# Substitutions in an antibody Fv modelled against YusU

The target is YusU from Bacillales, with this sequence: MNSQALDEFEGLVAKFTELLIGDSSPENIEKIKVWALYSHIHKTMPALTGHWNGLHPEMKAGVRELYEEVRSLNQKLKAENQKLEQQAQPDPANGQES

The starting Fv, numbered sequentially along each chain: VH: QVQLQESGPGLVKPSETLSLTCTVSGFLIRGGEWHWVRQAPGKGLEWLGVIYVEGYTEYNTPFTSRLTISVDTSKNQFSLKLSSVTAADTAVYYCARSDIMGDWHWGQGTLVTVSS VL: EIVLTQSPDFQSVTPKEKVTITCRASQSVGKLVHWYQQKPDQSPKLLIKHASTLQSGIPSRFSGSGSGTDFTLTINSLEAEDAATYYCQQDFFYPITFGQGTKLEIK

Predicted complex (target, then binder):
Amino acid sequence: MNSQALDEFEGLVAKFTELLIGDSSPENIEKIKVWALYSHIHKTMPALTGHWNGLHPEMKAGVRELYEEVRSLNQKLKAENQKLEQQAQPDPANGQES
Amino acid sequence: QVQLQESGPGLVKPSETLSLTCTVSGFLIRGGEWHWVRQAPGKGLEWLGVIYVEGYTEYNTPFTSRLTISVDTSKNQFSLKLSSVTAADTAVYYCARSDIMGDWHWGQGTLVTVSS
Amino acid sequence: EIVLTQSPDFQSVTPKEKVTITCRASQSVGKLVHWYQQKPDQSPKLLIKHASTLQSGIPSRFSGSGSGTDFTLTINSLEAEDAATYYCQQDFFYPITFGQGTKLEIK
Repeated sequence: MNSQALDEFEGLVAKFTELLIGDSSPENIEKIKVWALYSHIHKTMPALTGHWNGLHPEMKAGVRELYEEVRSLNQKLKAENQKLEQQAQPDPANGQES
Repeated sequence: QVQLQESGPGLVKPSETLSLTCTVSGFLIRGGEWHWVRQAPGKGLEWLGVIYVEGYTEYNTPFTSRLTISVDTSKNQFSLKLSSVTAADTAVYYCARSDIMGDWHWGQGTLVTVSS
Repeated sequence: EIVLTQSPDFQSVTPKEKVTITCRASQSVGKLVHWYQQKPDQSPKLLIKHASTLQSGIPSRFSGSGSGTDFTLTINSLEAEDAATYYCQQDFFYPITFGQGTKLEIK
């Protein structure tokens, strides 16, 4: 894969990051790369991640913190999107929002 | 919703092998960490070991020579065998699942008595 | 092996009072400590994960704090239904270990 193809792929990753957690800063892109790759390894080769956790307990803790961060950011984004959709299409019979 | 249910003989003779099965429902055994934990009557919780679906295991040190944990994905079950049992192995045995988020889900537990 | 030492082993408590249970690890386990409630003939029930994260369905009178080697479970305004044995657990290192338990009774 040449450097142009890698740059185009980075665009996909940046868009994925934005859609998942609402921001595509370089720091968040790197976090999402780690999150996504670890998730895939754990799903397809759970013994590998299990062995890794036994060898690297500090990294086990770090991965758990990353998962909590991603979940929290995704939930916040979903709540914000749902609020914006309700404001764009208010119910005429009950258009009050709290 | 993950549900775990232990099954096996409630009475085992000394020197024989204690054998238990955990049947998992509402979730497939593909990911996660699958544990056995026991509790002797009136005592605290004692972790025995964990298995990952591809067969990687970690056992608590006192049990490394006597304990085998295995998984059967076709039956959605994982199992415990503890050889050469004594009265000290009398306990309630729990199966449990933990996940990457640190959540733990426990079975109901089954009492196994080691007696002549 | 990480030894978790709870204090106290036993406490008889008047309803509505504050209860504090401590768990001390023999070496740092970061924040990977969980708290369980266990009633007679029941499986352990997860109350708090990762030192301080309250689980869904657990009353807000339960809270947890700590990091490293020192962890605390607090019950603000004890209820009669809180009579149980409480365990801390670390899952930072294998073997996974539990504290010896703290039994709470109602006066």

Every structure and outcome described here comes from computational prediction rather than measurement.

## Heavy Tyr56His

Heavy Tyr56His is inferior by the score to the starting design, our first incumbent. In CDR-H2, the tyrosine rests against target Ala47, Gly50 and His51. The histidine variant cannot be placed on the target with confidence, so its contacts are unknown. A smaller, more polar ring may cover this helical surface less well.

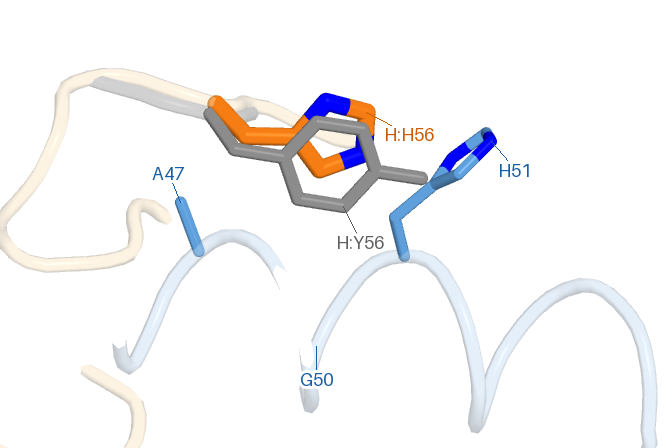
Heavy Tyr56His overlaid on the incumbent's pose near target Ala47, Gly50 and His51, with the old side chain gray, the new one orange and target residues blue. Throughout, dashed lines are the polar contacts of just the one model drawn; some don't hold up in repeat predictions, and the text doesn't count them.

## Light Phe92Arg

With light Phe92Arg, the modelled interaction gets weaker. This CDR-L3 phenylalanine lies against target Pro57 and Glu58. Arginine could in principle pair with the glutamate, but no reliable pose emerges. Aromatic faces pack well against proline rings, which may be why phenylalanine is preferable. It stays.

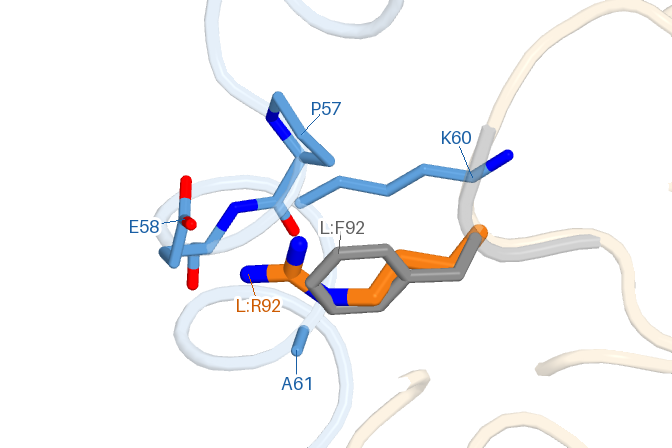
Light Phe92Arg overlaid on the incumbent's pose, with target Pro57, Glu58, Lys60 and Ala61.

## Heavy Asp99Asn/light Asp91Asn

Heavy Asp99Asn/light Asp91Asn is computed to be unfavorable and is dropped. Heavy Asp99 in CDR-H3 only grazes target Arg64, whereas light Asp91 in CDR-L3 forms a salt bridge with it and a backbone hydrogen bond with target Lys60. Asparagine keeps roughly the same shape but removes the charge. Losing the salt bridge is a plausible cause, although the pose is uncertain and neither substitution is tested alone.

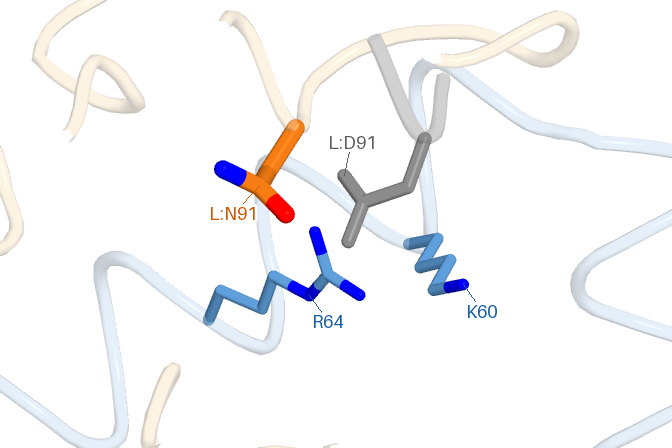
Light Asp91Asn beside target Lys60 and Arg64.

## Light Phe92Tyr

Light Phe92Tyr is about level with the incumbent by the score. Tyrosine preserves the packing against target Pro57 and Glu58 and also reaches Ala61. The shared aromatic ring seems to be what matters, since the extra contact brings no clear gain. The incumbent keeps phenylalanine.

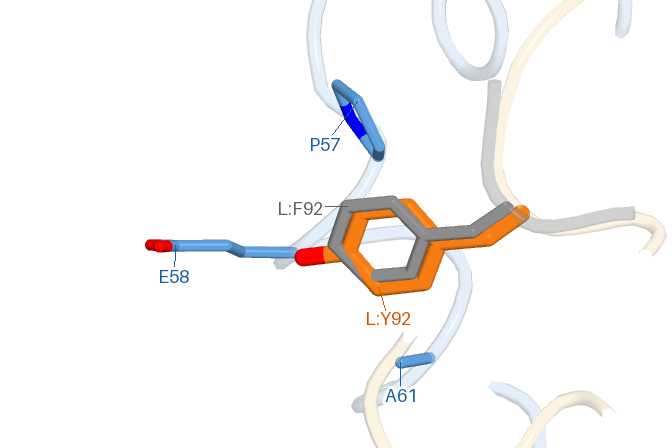
Light Phe92Tyr with target Pro57, Glu58 and Ala61.

## Heavy Glu54Leu/light Lys49Arg

The modelled interaction weakens with heavy Glu54Leu/light Lys49Arg. Heavy Glu54 in CDR-H2 sits against target Met45, Pro46 and Ala47, while light Lys49, a framework residue, just brushes target Glu68. One substitution trades a carboxylate for hydrocarbon, and the other conserves a positive charge. The first is chemically more drastic, but this variant has no dependable pose and cannot separate their effects. Neither is kept.

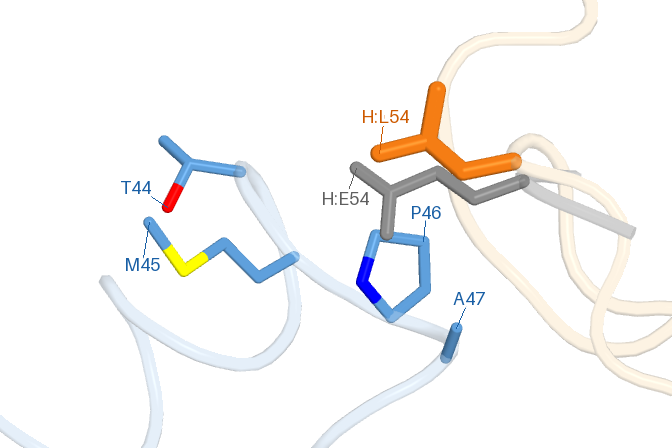
Heavy Glu54Leu beside target Thr44, Met45, Pro46 and Ala47.

## Heavy Tyr52Gln/light Phe92Tyr

By the score, heavy Tyr52Gln/light Phe92Tyr is inferior, so the starting design remains the incumbent. Heavy Tyr52 in CDR-H2 covers target Pro46, Ala47 and Gly50, and the variant's contacts cannot be assigned reliably. Because light Phe92Tyr alone is about neutral, suspicion falls on the glutamine. A flexible amide probably replaces a broad ring poorly over such small residues.

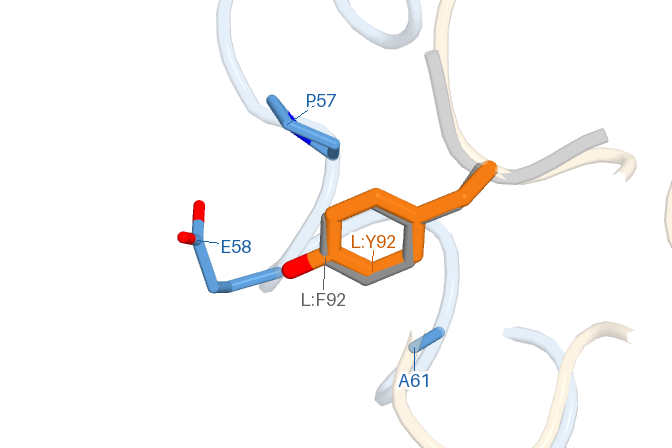
Light Phe92Tyr overlaid on the incumbent's pose, with target Pro57, Glu58 and Ala61.

## Light Gly30Asn

With light Gly30Asn, the modelled interaction gets stronger. The CDR-L1 glycine has no consistent target contact, but asparagine hydrogen-bonds to target Glu58 and rests against Ala61. Elsewhere, heavy Tyr56 loses its contact with target Gly50. A short polar side chain appears to reach a partner that glycine cannot. This variant becomes the incumbent.

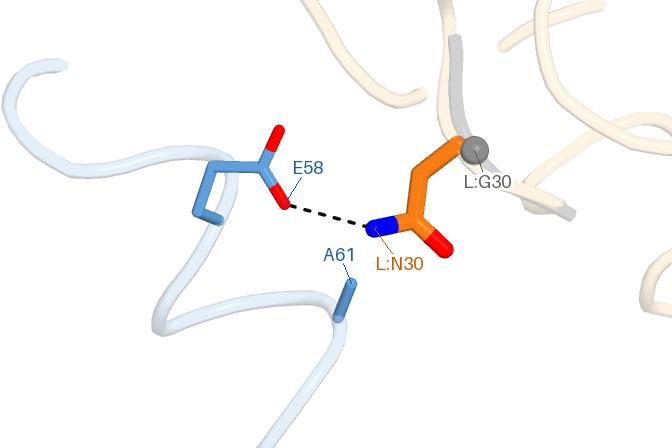
Light Gly30Asn with target Glu58 and Ala61.

## Light Val33Leu/Ile96Tyr

Light Val33Leu/Ile96Tyr is superior by the score, and both substitutions are carried forward. Light position 33 in CDR-L1 makes no lasting target contact with either side chain. Nor does light Ile96 in CDR-L3, but the longer tyrosine hydrogen-bonds to target Lys60.

Other contacts shift too. Heavy Gly32 and Ile100 gain backbone hydrogen bonds with target His42 and Arg64, respectively, and light Lys49 gains a salt bridge with target Glu68. Heavy Tyr56 loses a hydrogen bond to target His51. The new tyrosine offers the most direct explanation, but leucine could contribute by adjusting loop packing, so the credit belongs to the pair.

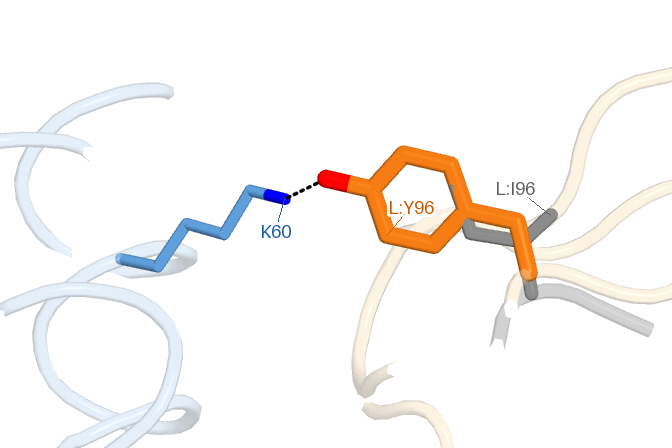
Light Ile96Tyr beside target Lys60.

## Light Asn30Lys

Light Asn30Lys is computed to be unfavorable. Lysine replaces the hydrogen bond to target Glu58 with a salt bridge and still touches Ala61. However, heavy Gly32 loses its bond to target His42, and light Lys49 its bridge to target Glu68. Those losses, or the cost of ordering a long side chain, may outweigh the new charge pair. Asparagine stays.

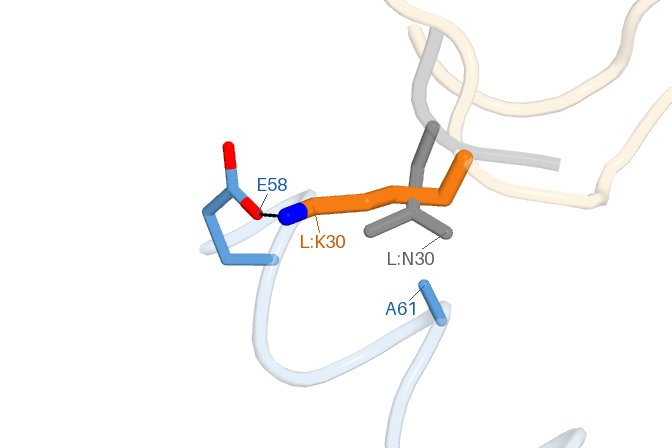
Light Asn30Lys with target Glu58 and Ala61.

## Heavy Tyr56Trp

Heavy Tyr56Trp leaves the modelled interaction about unchanged. The incumbent's tyrosine contacts target Ala47 and His51, while tryptophan contacts Gly50 and His51. Taken with the histidine result, this suggests that a large aromatic ring suits the site, with some freedom in its placement. Tyrosine is retained.

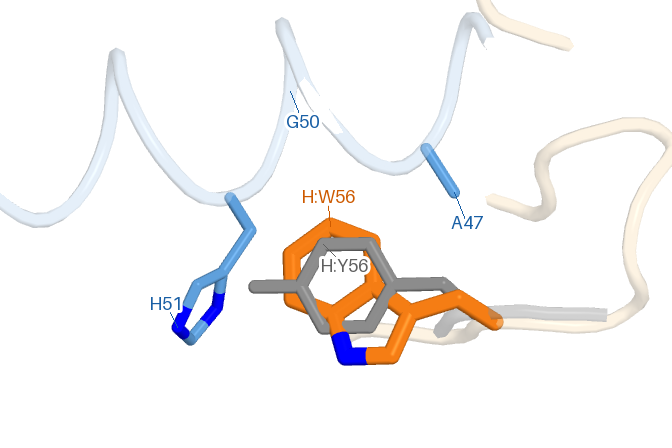
Heavy Tyr56Trp with target Ala47, Gly50 and His51.

## Light Leu32Glu/Phe92Arg

Light Leu32Glu/Phe92Arg is far inferior by the score and is discarded. Light Leu32 in CDR-L1 nestles against target Lys60 and Ala61, near the patch under light Phe92. Both nonpolar side chains become charged, and the prediction settles on no trustworthy pose. The arginine was already unfavorable alone in the starting design. Partly burying a glutamate may add a penalty, though that effect is not isolated.

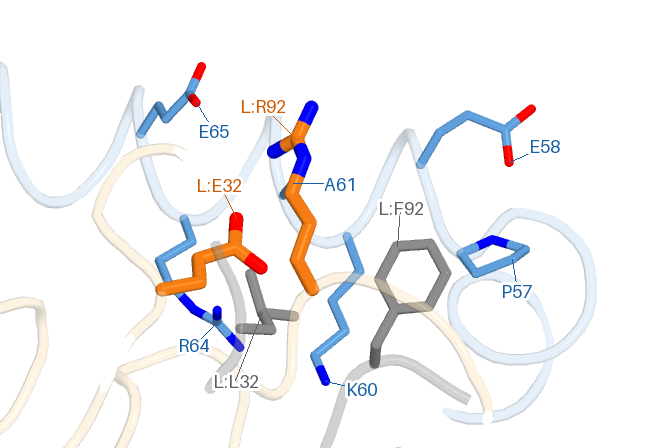
Light Leu32Glu/Phe92Arg with target Pro57, Glu58, Lys60, Ala61, Arg64 and Glu65.

## Heavy Glu54Leu

On its own, heavy Glu54Leu makes the modelled interaction much weaker. In the incumbent, the glutamate lies along target Met45, Pro46 and Ala47 and hydrogen-bonds to the Ala47 backbone. Leucine holds no stable target contact, although heavy Tyr56 regains target Gly50. The site seems to need a hydrogen-bond acceptor, which a leucine side chain lacks. Glutamate remains.

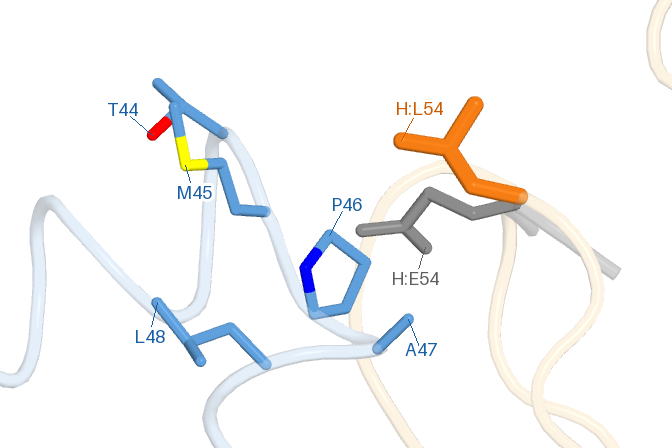
Heavy Glu54Leu with target Thr44, Met45, Pro46, Ala47 and Leu48.

## Heavy Ile100Thr

Heavy Ile100Thr is computed to be roughly neutral. This CDR-H3 isoleucine touches target Tyr38, His42 and Tyr67 and makes a backbone hydrogen bond with Arg64. The smaller threonine keeps only that bond and the Tyr67 contact, suggesting that the remaining packing contributes little. The incumbent is unchanged.

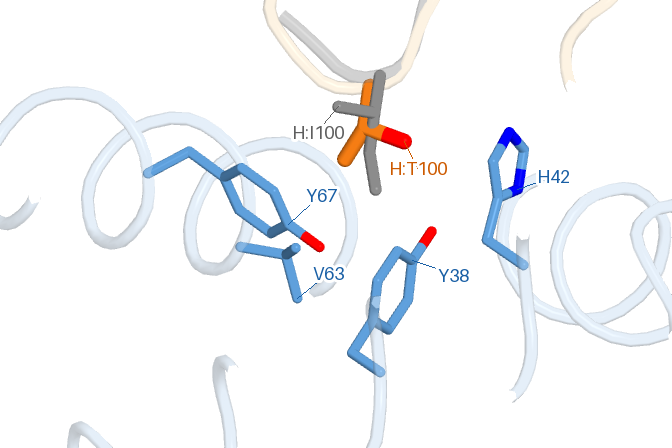
Heavy Ile100Thr with target Tyr38, His42, Val63 and Tyr67.

## Light Tyr96Arg

Light Tyr96Arg is computed to be strongly unfavorable. Tyrosine hydrogen-bonds to target Lys60, while the arginine variant's placement is too uncertain to read. A positive charge beside that lysine would plausibly be repelled, and arginine cannot accept a hydrogen bond as a hydroxyl can. Tyrosine stays.

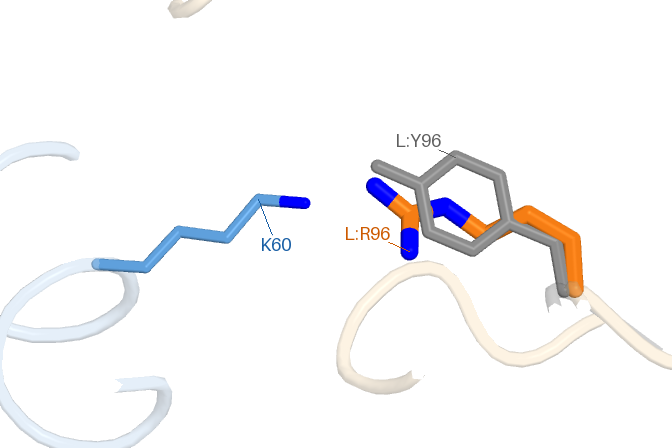
Light Tyr96Arg overlaid on the incumbent's pose, beside target Lys60.

## Light His50Tyr

The score finds light His50Tyr inferior, and it is not kept. The CDR-L2 histidine both packs against target Arg64 and hydrogen-bonds to it, whereas tyrosine only packs. Across the interface, heavy Gly32 and Ile100 lose contact with target His42, and heavy Met101 with target Glu68. In exchange, heavy Tyr56 bonds to target His51 and heavy Ile100 reaches target Val63. Histidine's compact ring may position an acceptor better, though the distant shifts could also matter.

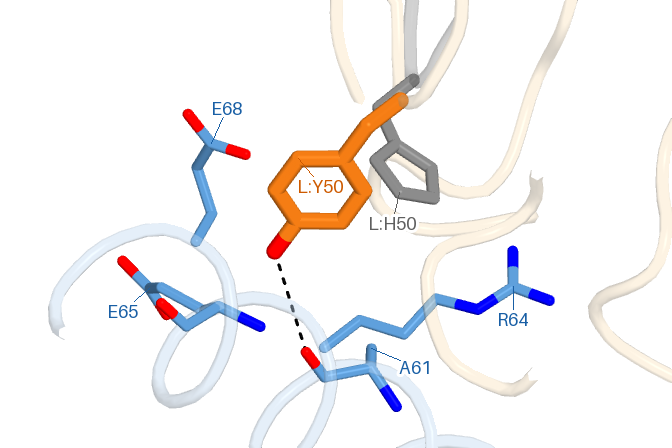
Light His50Tyr with target Ala61, Arg64, Glu65 and Glu68.

## Heavy Gly31Asp

Heavy Gly31Asp is computed to be favorable and joins the incumbent. The CDR-H1 glycine only skims target His42 and Pro46, while aspartate forms a salt bridge with target Lys43. Heavy Tyr56 also recovers its hydrogen bond to target His51. These gains apparently outweigh losing the bond from heavy Gly32 to target His42 and the bridge from light Lys49 to target Glu68.

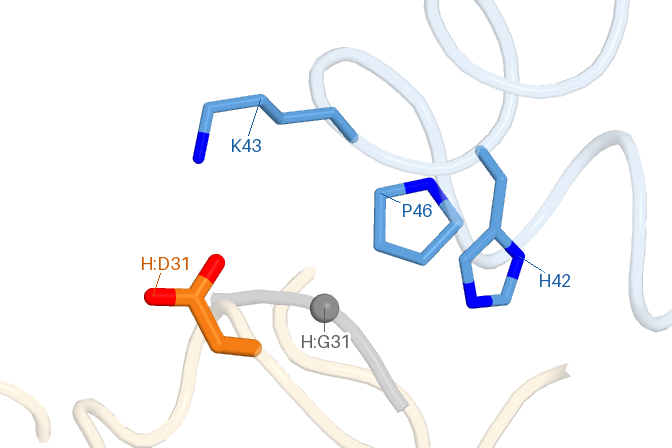
Heavy Gly31Asp with target His42, Lys43 and Pro46.

## Heavy Gly31Asp with light Gly30Asn/Val33Leu/Ile96Tyr

The best design overall carries these four substitutions. It is far superior to the start by the score, and its interface is predicted with moderate confidence.

Its sequence: VH: QVQLQESGPGLVKPSETLSLTCTVSGFLIRDGEWHWVRQAPGKGLEWLGVIYVEGYTEYNTPFTSRLTISVDTSKNQFSLKLSSVTAADTAVYYCARSDIMGDWHWGQGTLVTVSS VL: EIVLTQSPDFQSVTPKEKVTITCRASQSVNKLLHWYQQKPDQSPKLLIKHASTLQSGIPSRFSGSGSGTDFTLTINSLEAEDAATYYCQQDFFYPYTFGQGTKLEIK

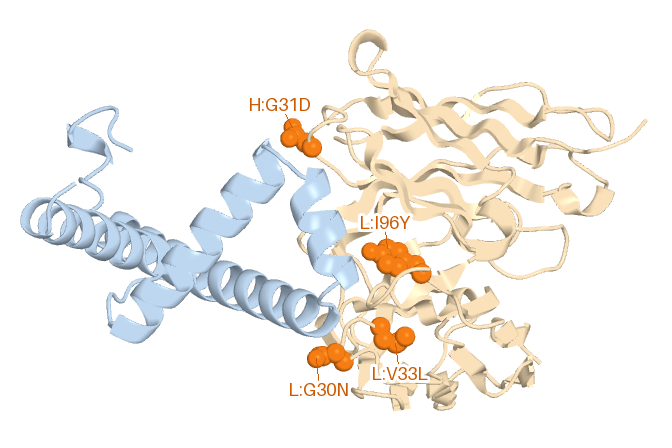
The whole final complex, with the target pale blue, the binder pale orange and side chains that differ from the start as orange spheres.

## What the predictions favor against YusU

On the heavy chain, the predictions favor large aromatics at positions 52 and 56, over the target stretch from Pro46 to His51. Glutamate at heavy 54 bonds to the target backbone there, and aspartate at heavy 31 pairs with target Lys43. Heavy Ile100 and Met101 cover target Tyr67, with threonine tolerated at 100.

On the light chain, they favor acidic or hydrogen-bonding partners for target Lys60 and Arg64, supplied by light Asp91, His50 and Tyr96, the last introduced together with Leu33. Light position 92 suits phenylalanine or tyrosine against target Pro57, light Leu32 provides nonpolar packing, and asparagine at light 30 serves target Glu58 better than lysine does.

The predictions argue against arginine at light 92 or 96, tyrosine at light 50, leucine at heavy 54, and smaller polar replacements for the CDR-H2 tyrosines. On the less direct evidence of paired substitutions, they also discourage neutralizing light Asp91 or putting glutamate at light 32.